User: A lone methionine lies amid glutamates on one face of my target, a lipoyl-binding domain-containing protein from Vagococcus acidifermentans. How does this helical minibinder meet it?

Target: MNDMKQQVTYPQLSQKSDKGMLVAWHKEVGQPVTAGEVLYEVETEKAVHQIESLYSGILAEVLKEEGEELTNGDILALIEEVVS

Starting binder: MSEWARFFLEVARRAGGSGEELAEELAKIFRRIFREFVGISEEELLELLREDRRFLEEIFRRAPSPEAKREVKRELIRFLYRRALEVRERRER

Here is the predicted structure of the unmutated complex.
């Protein structure tokens, strides 16, 4: 059995800005996450975006806290995929 | 306790409920945001938020439960971010 850790990265949400504010986590460390589930919310200058997880697994580590500014490409979290 | 933390604590107390934990979180977030926007003083940012005190109190009033507290925190972070962006944009001219 091999564990895989996937990096959750902040995507480019607007061609005009590569920055946003992390306004909410929807999961806590240790909780299961299903691909397609909303994982966090970020605000850009114009709108709030709900960002879905690309991975299924366990939220292993959170690297950015609510109230931190995000830049395109930042790693926010690690998800440990469980391969059975 | 910083003047900023007292401001949020006072706002939370006026709204009722268990707002002290939220106020501590927001003080940390304020310090984080201030650190990232170089050139804005803590006093200047505090004055901006004092202008919006009534709005902040109304938002805190809507936070009687754990779920509502998360919504209030989200709304306040969004508000602080928008205000900080406005100040930074003016300074970058």
């Amino acid at each position: 059995m091999n564990d895989m850790k996937q990096q959750v990265t902040y995507p480019q949400l607007s061609q005009k800005s590569d920055k946003g504010m992390l306004v909410a986590w929807h999961k806590e460390v240790g909780q299961p996450v299903t691909a397609g589930e909303v994982l966090y919310e970020v605000e850009t200058e114009k709108a709030v975006h709900q960002i879905e997880s690309l991975y299924s697994g366990i939220l292993a580590e959170v690297l950015k806290e609510e109230g931190e500014e995000l830049t395109n490409g930042d790693i926010l979290a690690l998800i440990e995929e469980v391969v059975s | 306790m910083s003047e900023w933390a007292r401001f949020f604590l006072e706002v939370a107390r006026r709204a009722g409920g268990s707002g002290e934990e939220l106020a501590e979180e927001l003080a940390k977030i304020f310090r984080r945001i201030f650190r990232e926007f170089v050139g804005i003083s803590e006093e200047e940012l505090l004055e901006l938020l004092r202008e919006d005190r009534r709005f902040l109190e109304e938002i805190f009033r809507r936070a009687p439960s754990p779920e509502a507290k998360r919504e209030v925190k989200r709304e306040l972070i969004r508000f602080l971010y928008r205000r900080a962006l406005e100040v930074r944009e003016r300074r970058e001219r």

Model: Structures and binding outcomes here all come from computation, not measurement. The target's Met21 and Val23 form a nonpolar patch on its strands, flanked by Glu41, Glu43 and Glu45 and by Glu65, Glu66, Glu68 and Glu69. The binder's fourth helix covers the patch, and its second reaches the latter group. Mutations are always in the binder, and each trial is compared with the template, the best design so far.

User: Take F37L, I77A and R82K. Phe37 grazes target Glu69, Ile77 rests on Met21, Val23, Glu66 and Gly67, and Arg82 forms a salt bridge with Glu43.

Model: The variant ranks far lower and cannot be placed reliably on the target. Alanine probably leaves a hollow over the nonpolar patch, though the other mutations may contribute.

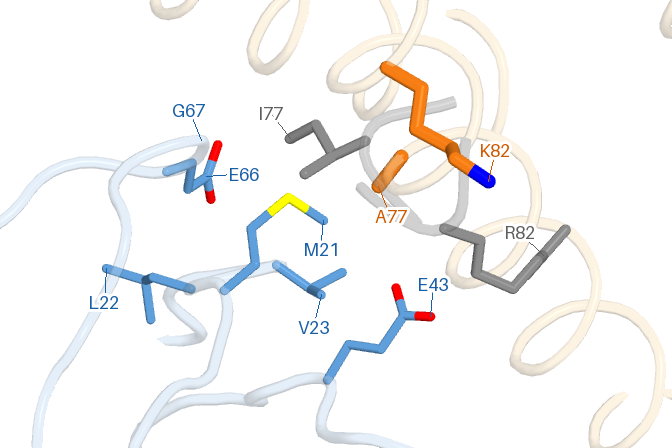
I77A and R82K near target Met21, Val23 and Glu43, with old side chains gray, new ones orange and target residues blue. Dashes in these pictures mark polar contacts in a single prediction; the text goes by what most predictions agree on, which may be fewer bonds.

User: What about L49A, P64R and L76F? None of these residues has a lasting hold on the target.

Model: A predicted gain, so this becomes the template. The new residues also stay off the target, and binder Lys73 loses its packing against Glu66 while keeping the salt bridge. The contacts don't explain the improvement.

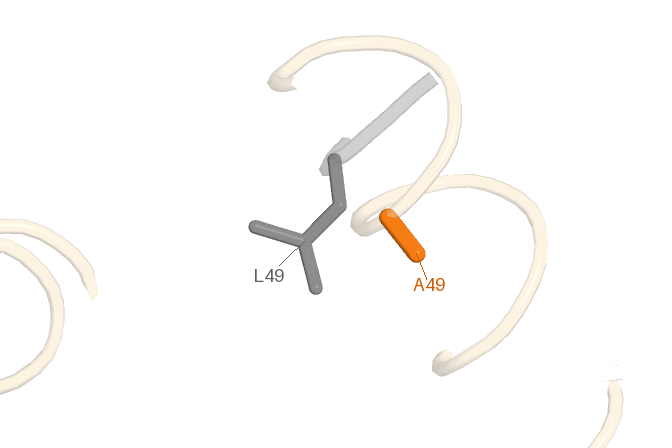
L49A, with the old binder overlaid on the new pose and no target residue nearby.

User: And R74Y, R78W and Y81N? Both arginines lean on target Val23, pairing with Glu41 and Glu43 respectively, while Tyr81 lies against Met21 and Glu43.

Model: These are predicted to be very damaging, leaving no trustworthy binding mode. Aromatic rings cannot form salt bridges, and asparagine likely covers less of Met21.

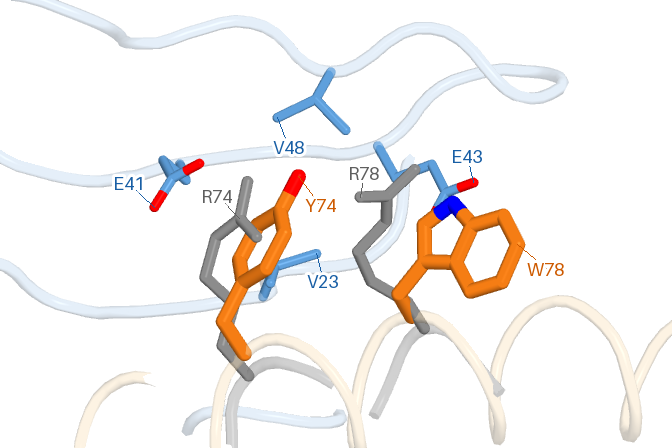
R74Y and R78W, overlaid on the template's pose beside target Val23, Glu41 and Glu43.

User: How do E36K, R74S and Y81K fare? Glu36 has no regular partner, Arg74 meets target Val23 and Glu41, and Tyr81 meets Met21 and Glu43.

Model: They underperform badly in silico, and the pose is uncertain. Extra lysines might seem to suit an acidic target, but apparently cannot make up for losing the arginine and the ring.

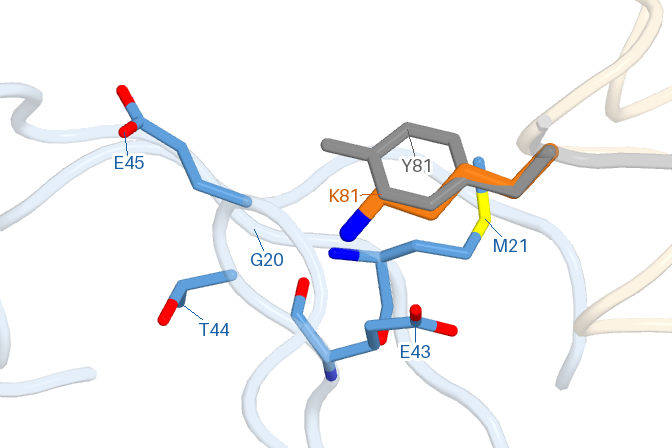
Y81K, overlaid on the template's pose near target Met21 and Glu43.

User: Consider E36R with K73Q. Glu36 is unpaired, whereas Lys73 bridges to target Glu66.

Model: The modelled interaction gets weaker. Arg36 gains a salt bridge to target Glu68, but Gln73 only brushes Glu66, and binder Ile77 slips off Gly67. The old ion pair, beside the central patch, may be worth more than the new one.

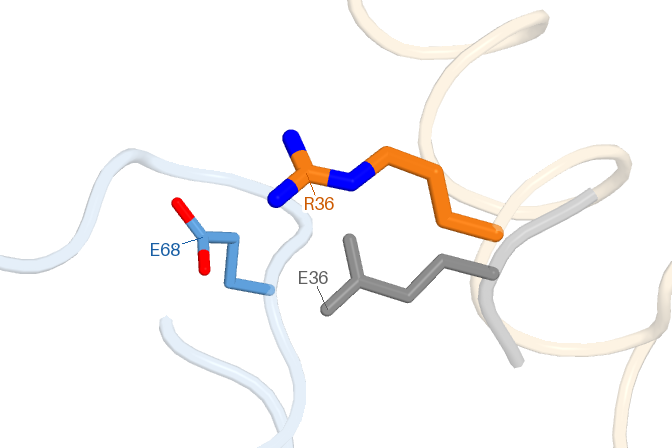
E36R beside target Glu68.

User: What of R32E, I77V and R78Q? Arg32 lies along target Glu65 and Glu68 and hydrogen-bonds to the Glu66 backbone. Ile77 covers the patch, and Arg78 touches Val23 and Val48 while pairing with Glu43.

Model: A large predicted loss, with no dependable placement. Glu32 would face like charges, glutamine gives up an ion pair, and valine fills less space; any could be responsible.

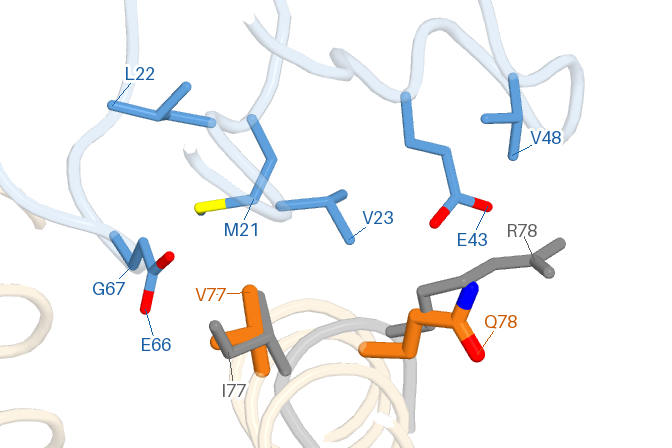
I77V and R78Q, overlaid on the template's pose near target Met21, Val23 and Glu43.

User: Suppose R32N joins Y81D, replacing the residues that meet target Glu65, Glu66 and Glu68, and Met21 and Glu43, respectively.

Model: That ranks much lower, and the complex is unresolved. Asparagine probably lacks arginine's reach, while aspartate would put negative charge near Glu43.

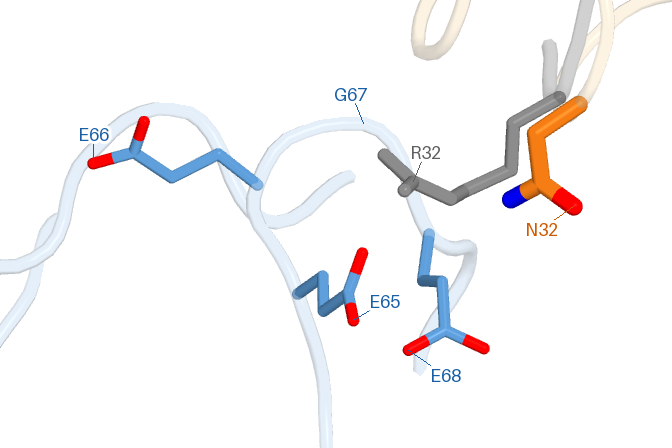
R32N, overlaid on the template's pose beside target Glu65, Glu66 and Glu68.

User: How about F37I and K69R? Phe37 now rests against target Glu69, and binder Lys69 makes no persistent contact.

Model: The pair outperforms the template in silico and replaces it. Ile37 lightly touches target Met21 and Glu69, and Arg69 stays clear. Binder Lys73 and Arg82 now nestle against Glu66 and Glu43, suggesting that the smaller side chain lets the helices settle, although neither mutation is isolated.

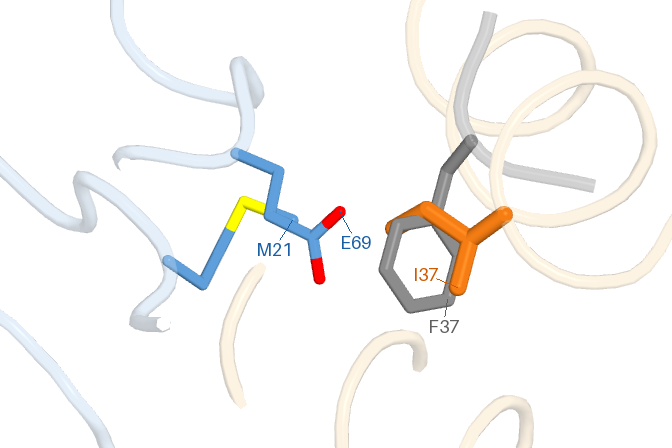
F37I near target Met21 and Glu69.

User: Then K73R, R74M and Y81L? Lys73 pairs with target Glu66 and Arg74 with Glu41, while Tyr81 spans Met21, Glu43 and Thr44.

Model: The predicted loss is large, and no convincing pose emerges. Methionine keeps a long chain but no charge, and leucine lacks the ring's breadth, so nonpolar character alone seems insufficient.

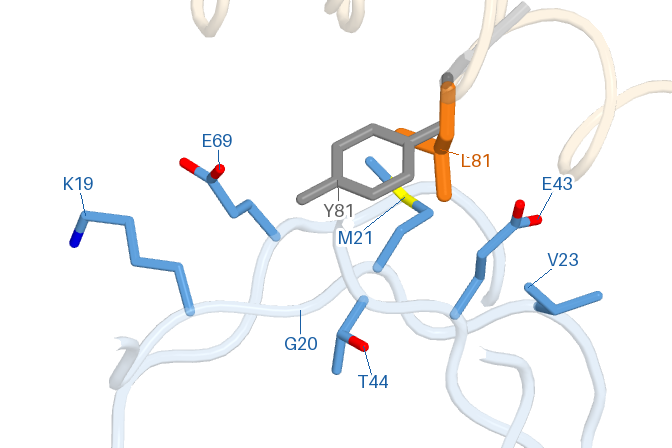
Y81L, overlaid on the template's pose near target Met21, Glu43 and Thr44.

User: What happens with K73L and I77H? Both original residues touch target Glu66, and Ile77 also reaches Met21, Val23 and Gly67.

Model: The design ranks far lower, its position on the target unclear. Leucine cannot pair with Glu66, and a polar imidazole is probably a poor match for the patch.

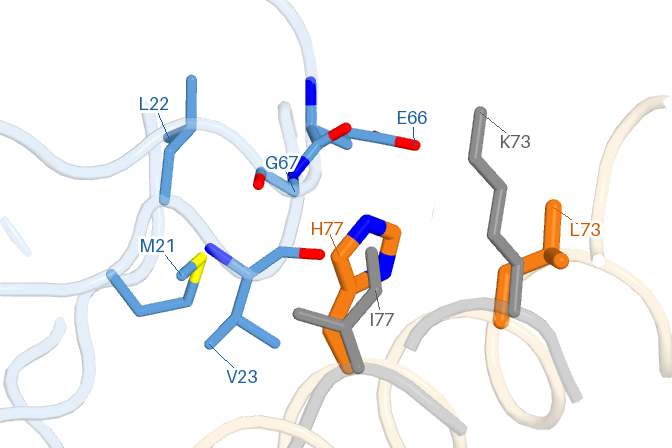
I77H and K73L, overlaid on the template's pose near target Met21, Val23 and Glu66.

User: And I37Q, K73H and R74G? Ile37 skims target Met21 and Glu69; Lys73 and Arg74 bridge to Glu66 and Glu41.

Model: This set is predicted to be highly damaging, with no reliable complex. Histidine is mostly neutral and glycine has no side chain, so both bridges likely go. Glycine may also loosen the helix.

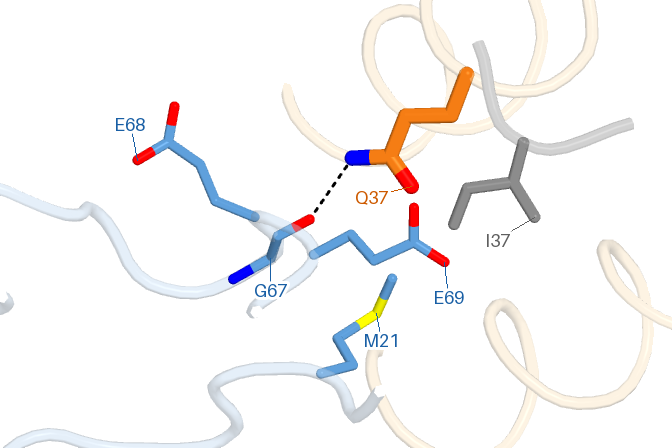
I37Q near target Met21 and Glu69.

User: Take R14E, I37F and R53L. The arginines have no steady target partners, and Ile37 sits at the margin of Met21 and Glu69.

Model: The variant underperforms in silico. Phe37 again presses on target Glu69, and binder Arg32 regains its hydrogen bond to the Glu66 backbone, but binder Glu25 approaches Glu66's like charge. Binder Tyr81, Arg82 and Leu85 lose packing against Thr44, Glu43 and Glu45. This fits a preference for isoleucine at 37, though Glu14 and Leu53, both off the target, could matter.

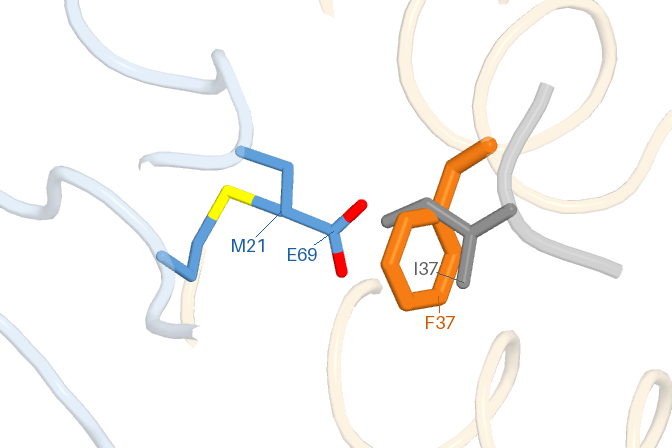
I37F beside target Met21 and Glu69.

User: What about I29Q, K73R and R74S? Ile29 grazes target Glu66 and Gly67, Lys73 pairs with Glu66, and Arg74 engages Val23 and Glu41.

Model: The modelled interaction becomes much weaker. Gln29 keeps the same faint contacts, Arg73 merely brushes Glu66, and Ser74 skims Val23 and Ala24. Both bridges vanish, as do those from binder Arg78 to Glu43 and Arg88 to Glu45. Charge alone apparently does not secure the pairing at 73.

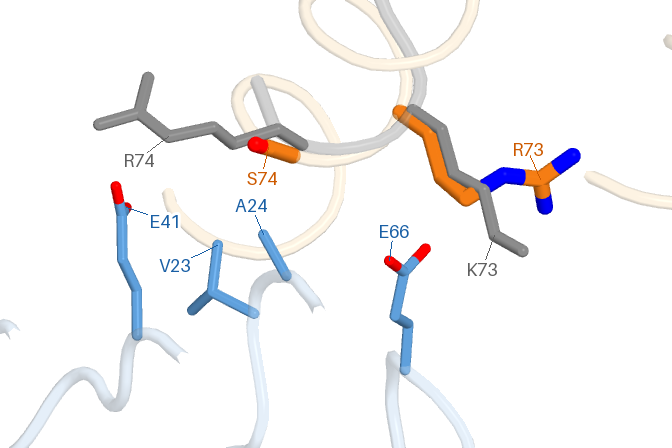
R74S and K73R near target Val23, Glu41 and Glu66.

User: How do I77Y, R78H and R88Y compare? Ile77 sits on the patch, while Arg78 and Arg88 pair with target Glu43 and Glu45.

Model: They rank far below the template and yield no credible pose. Tyrosine may be too bulky at 77, and the other mutations remove charges facing glutamates.

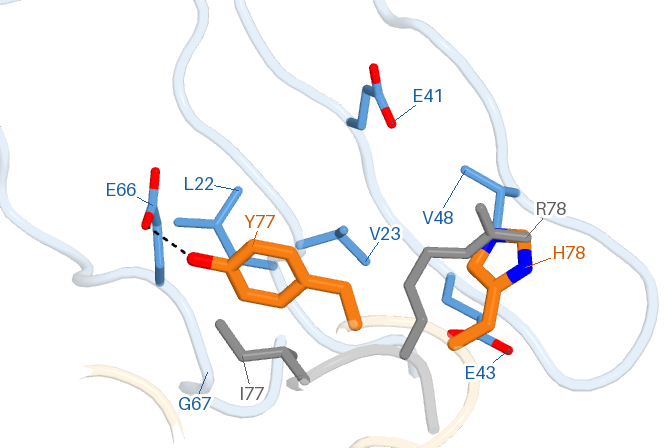
I77Y and R78H near target Val23, Glu43 and Glu66.

User: Consider R32F and R78K. Arg32 bridges to target Glu65 and leans on Glu68; Arg78 bridges to Glu43 and touches Val23 and Val48.

Model: A steep predicted loss, with the binder's placement in doubt. Phenylalanine offers the acidic stretch neither charge nor hydrogen bonds. Lysine stays positive, but its own effect cannot be separated.

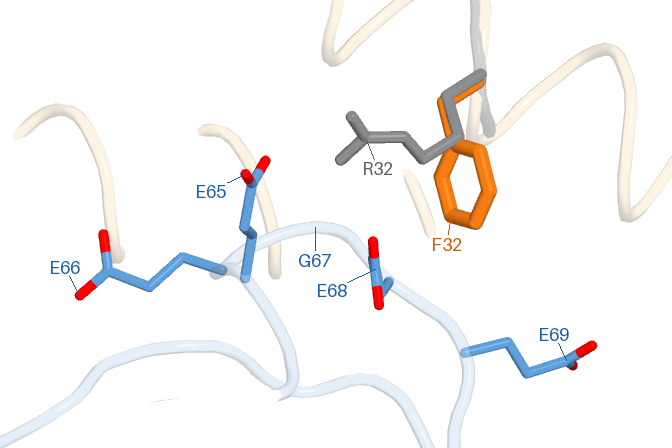
R32F, overlaid on the template's pose beside target Glu65, Glu66 and Glu68.

User: What do R74Q and R82L do? These arginines lie against target Glu41 and Glu43 and pair with them, and Arg74 also touches Val23.

Model: They make the modelled interaction far weaker. Gln74 rests on target Val23 and Ala24, Leu82 rests on Glu45, and the bridge from binder Arg88 to Glu45 disappears. Packing seems a poor substitute for ion pairs here.

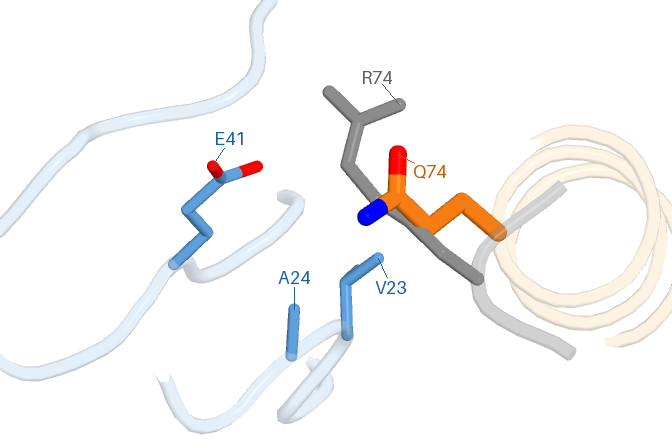
R74Q near target Val23, Ala24 and Glu41.

User: And R32S, I37Y and R82H? Arg32 pairs with target Glu65 and Arg82 with Glu43, while Ile37 is just within reach of Met21 and Glu69.

Model: The combination underperforms severely in silico, without a well-defined pose. Bridges are probably lost on both flanks, and tyrosine may crowd position 37.

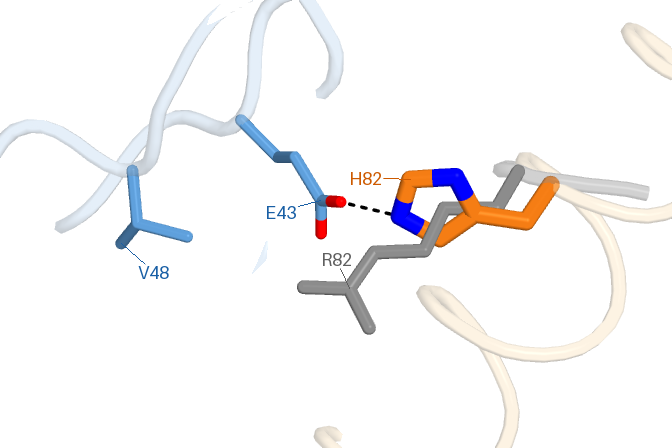
R82H near target Glu43 and Val48.

User: What of W4Y, R14E and L80M? None of these residues consistently touches the target.

Model: Together they are predicted to be advantageous and are carried forward. The replacements remain off the target. Binder Glu36 gains a hydrogen bond to the backbone of target Glu69, despite their like charges, while Arg82 keeps only its salt bridge to Glu43. Repacking within the binder is a possible cause. R14E also appeared in a lower-ranking variant, so it earns no individual credit.

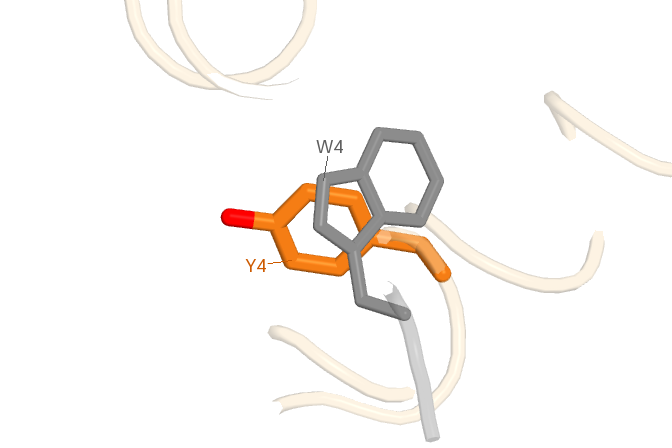
W4Y, with no target residue close enough to draw.

User: How about R32D, R74K and R78Y? Arg32 engages target Glu65, Glu66 and Glu68, while Arg74 and Arg78 lie on Val23 and pair with Glu41 and Glu43.

Model: The result ranks much lower. Asp32 loses touch with the target, and binder Glu36 loses its hydrogen bond. Lys74 retains the Glu41 bridge, while Tyr78 meets Val23, Glu43 and Val48 and hydrogen-bonds to Glu41. The forfeited bridges at 32 and 78 are the likeliest cause.

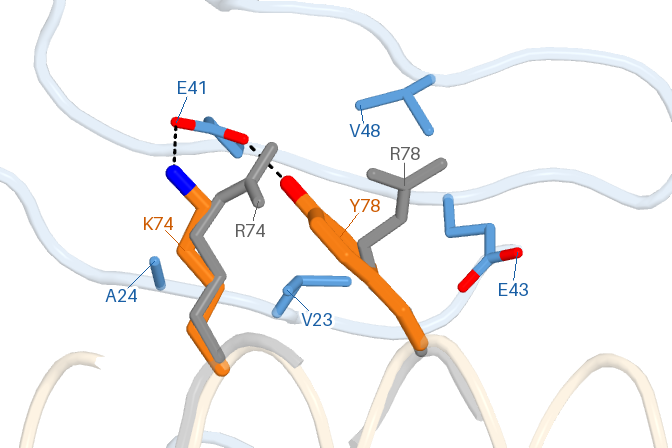
R78Y and R74K near target Val23, Glu41 and Glu43.

User: Which design comes out best overall?

Model: The one carrying W4Y, R14E, F37I, L49A, P64R, K69R, L76F and L80M. It ranks far higher than the start, with a confidently predicted interface.

Final binder: MSEYARFFLEVAREAGGSGEELAEELAKIFRRIFREIVGISEEELLELAREDRRFLEEIFRRARSPEARREVKREFIRFMYRRALEVRERRER

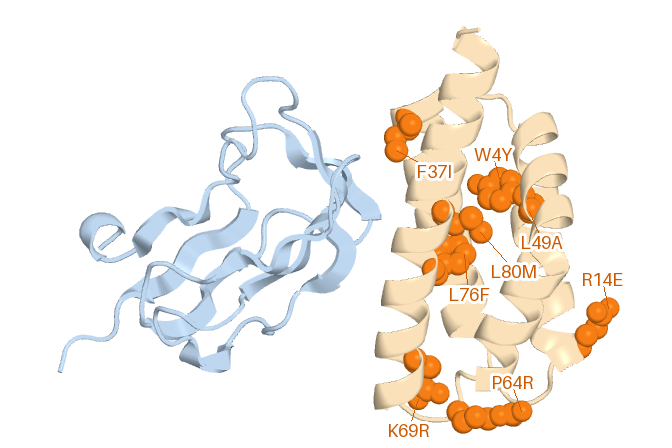
The final complex, with the target pale blue, the binder pale orange and side chains differing from the start as orange spheres.

User: So what does this target want from a binder?

Model: The predictions favor a nonpolar center ringed by long, positive side chains. Binder Ile77 fits over target Met21 and Val23, with Tyr81's broad ring and Ile33 also covering Met21. Around them, binder Arg32 pairs with target Glu65, Lys73 with Glu66, Arg74 with Glu41, Arg78 and Arg82 with Glu43, and Arg88 with Glu45. The stems of Arg74 and Arg78 also shield Val23. At the edge, isoleucine seems preferable to phenylalanine at 37.

The predictions argue against resizing Ile77, replacing Tyr81's ring, or making the basic positions neutral or acidic, and added positive charge elsewhere does not appear to compensate. Because mutations always come in groups, these preferences are inferences. Every predicted gain leaves the central residues intact and changes only the margin or positions away from the target.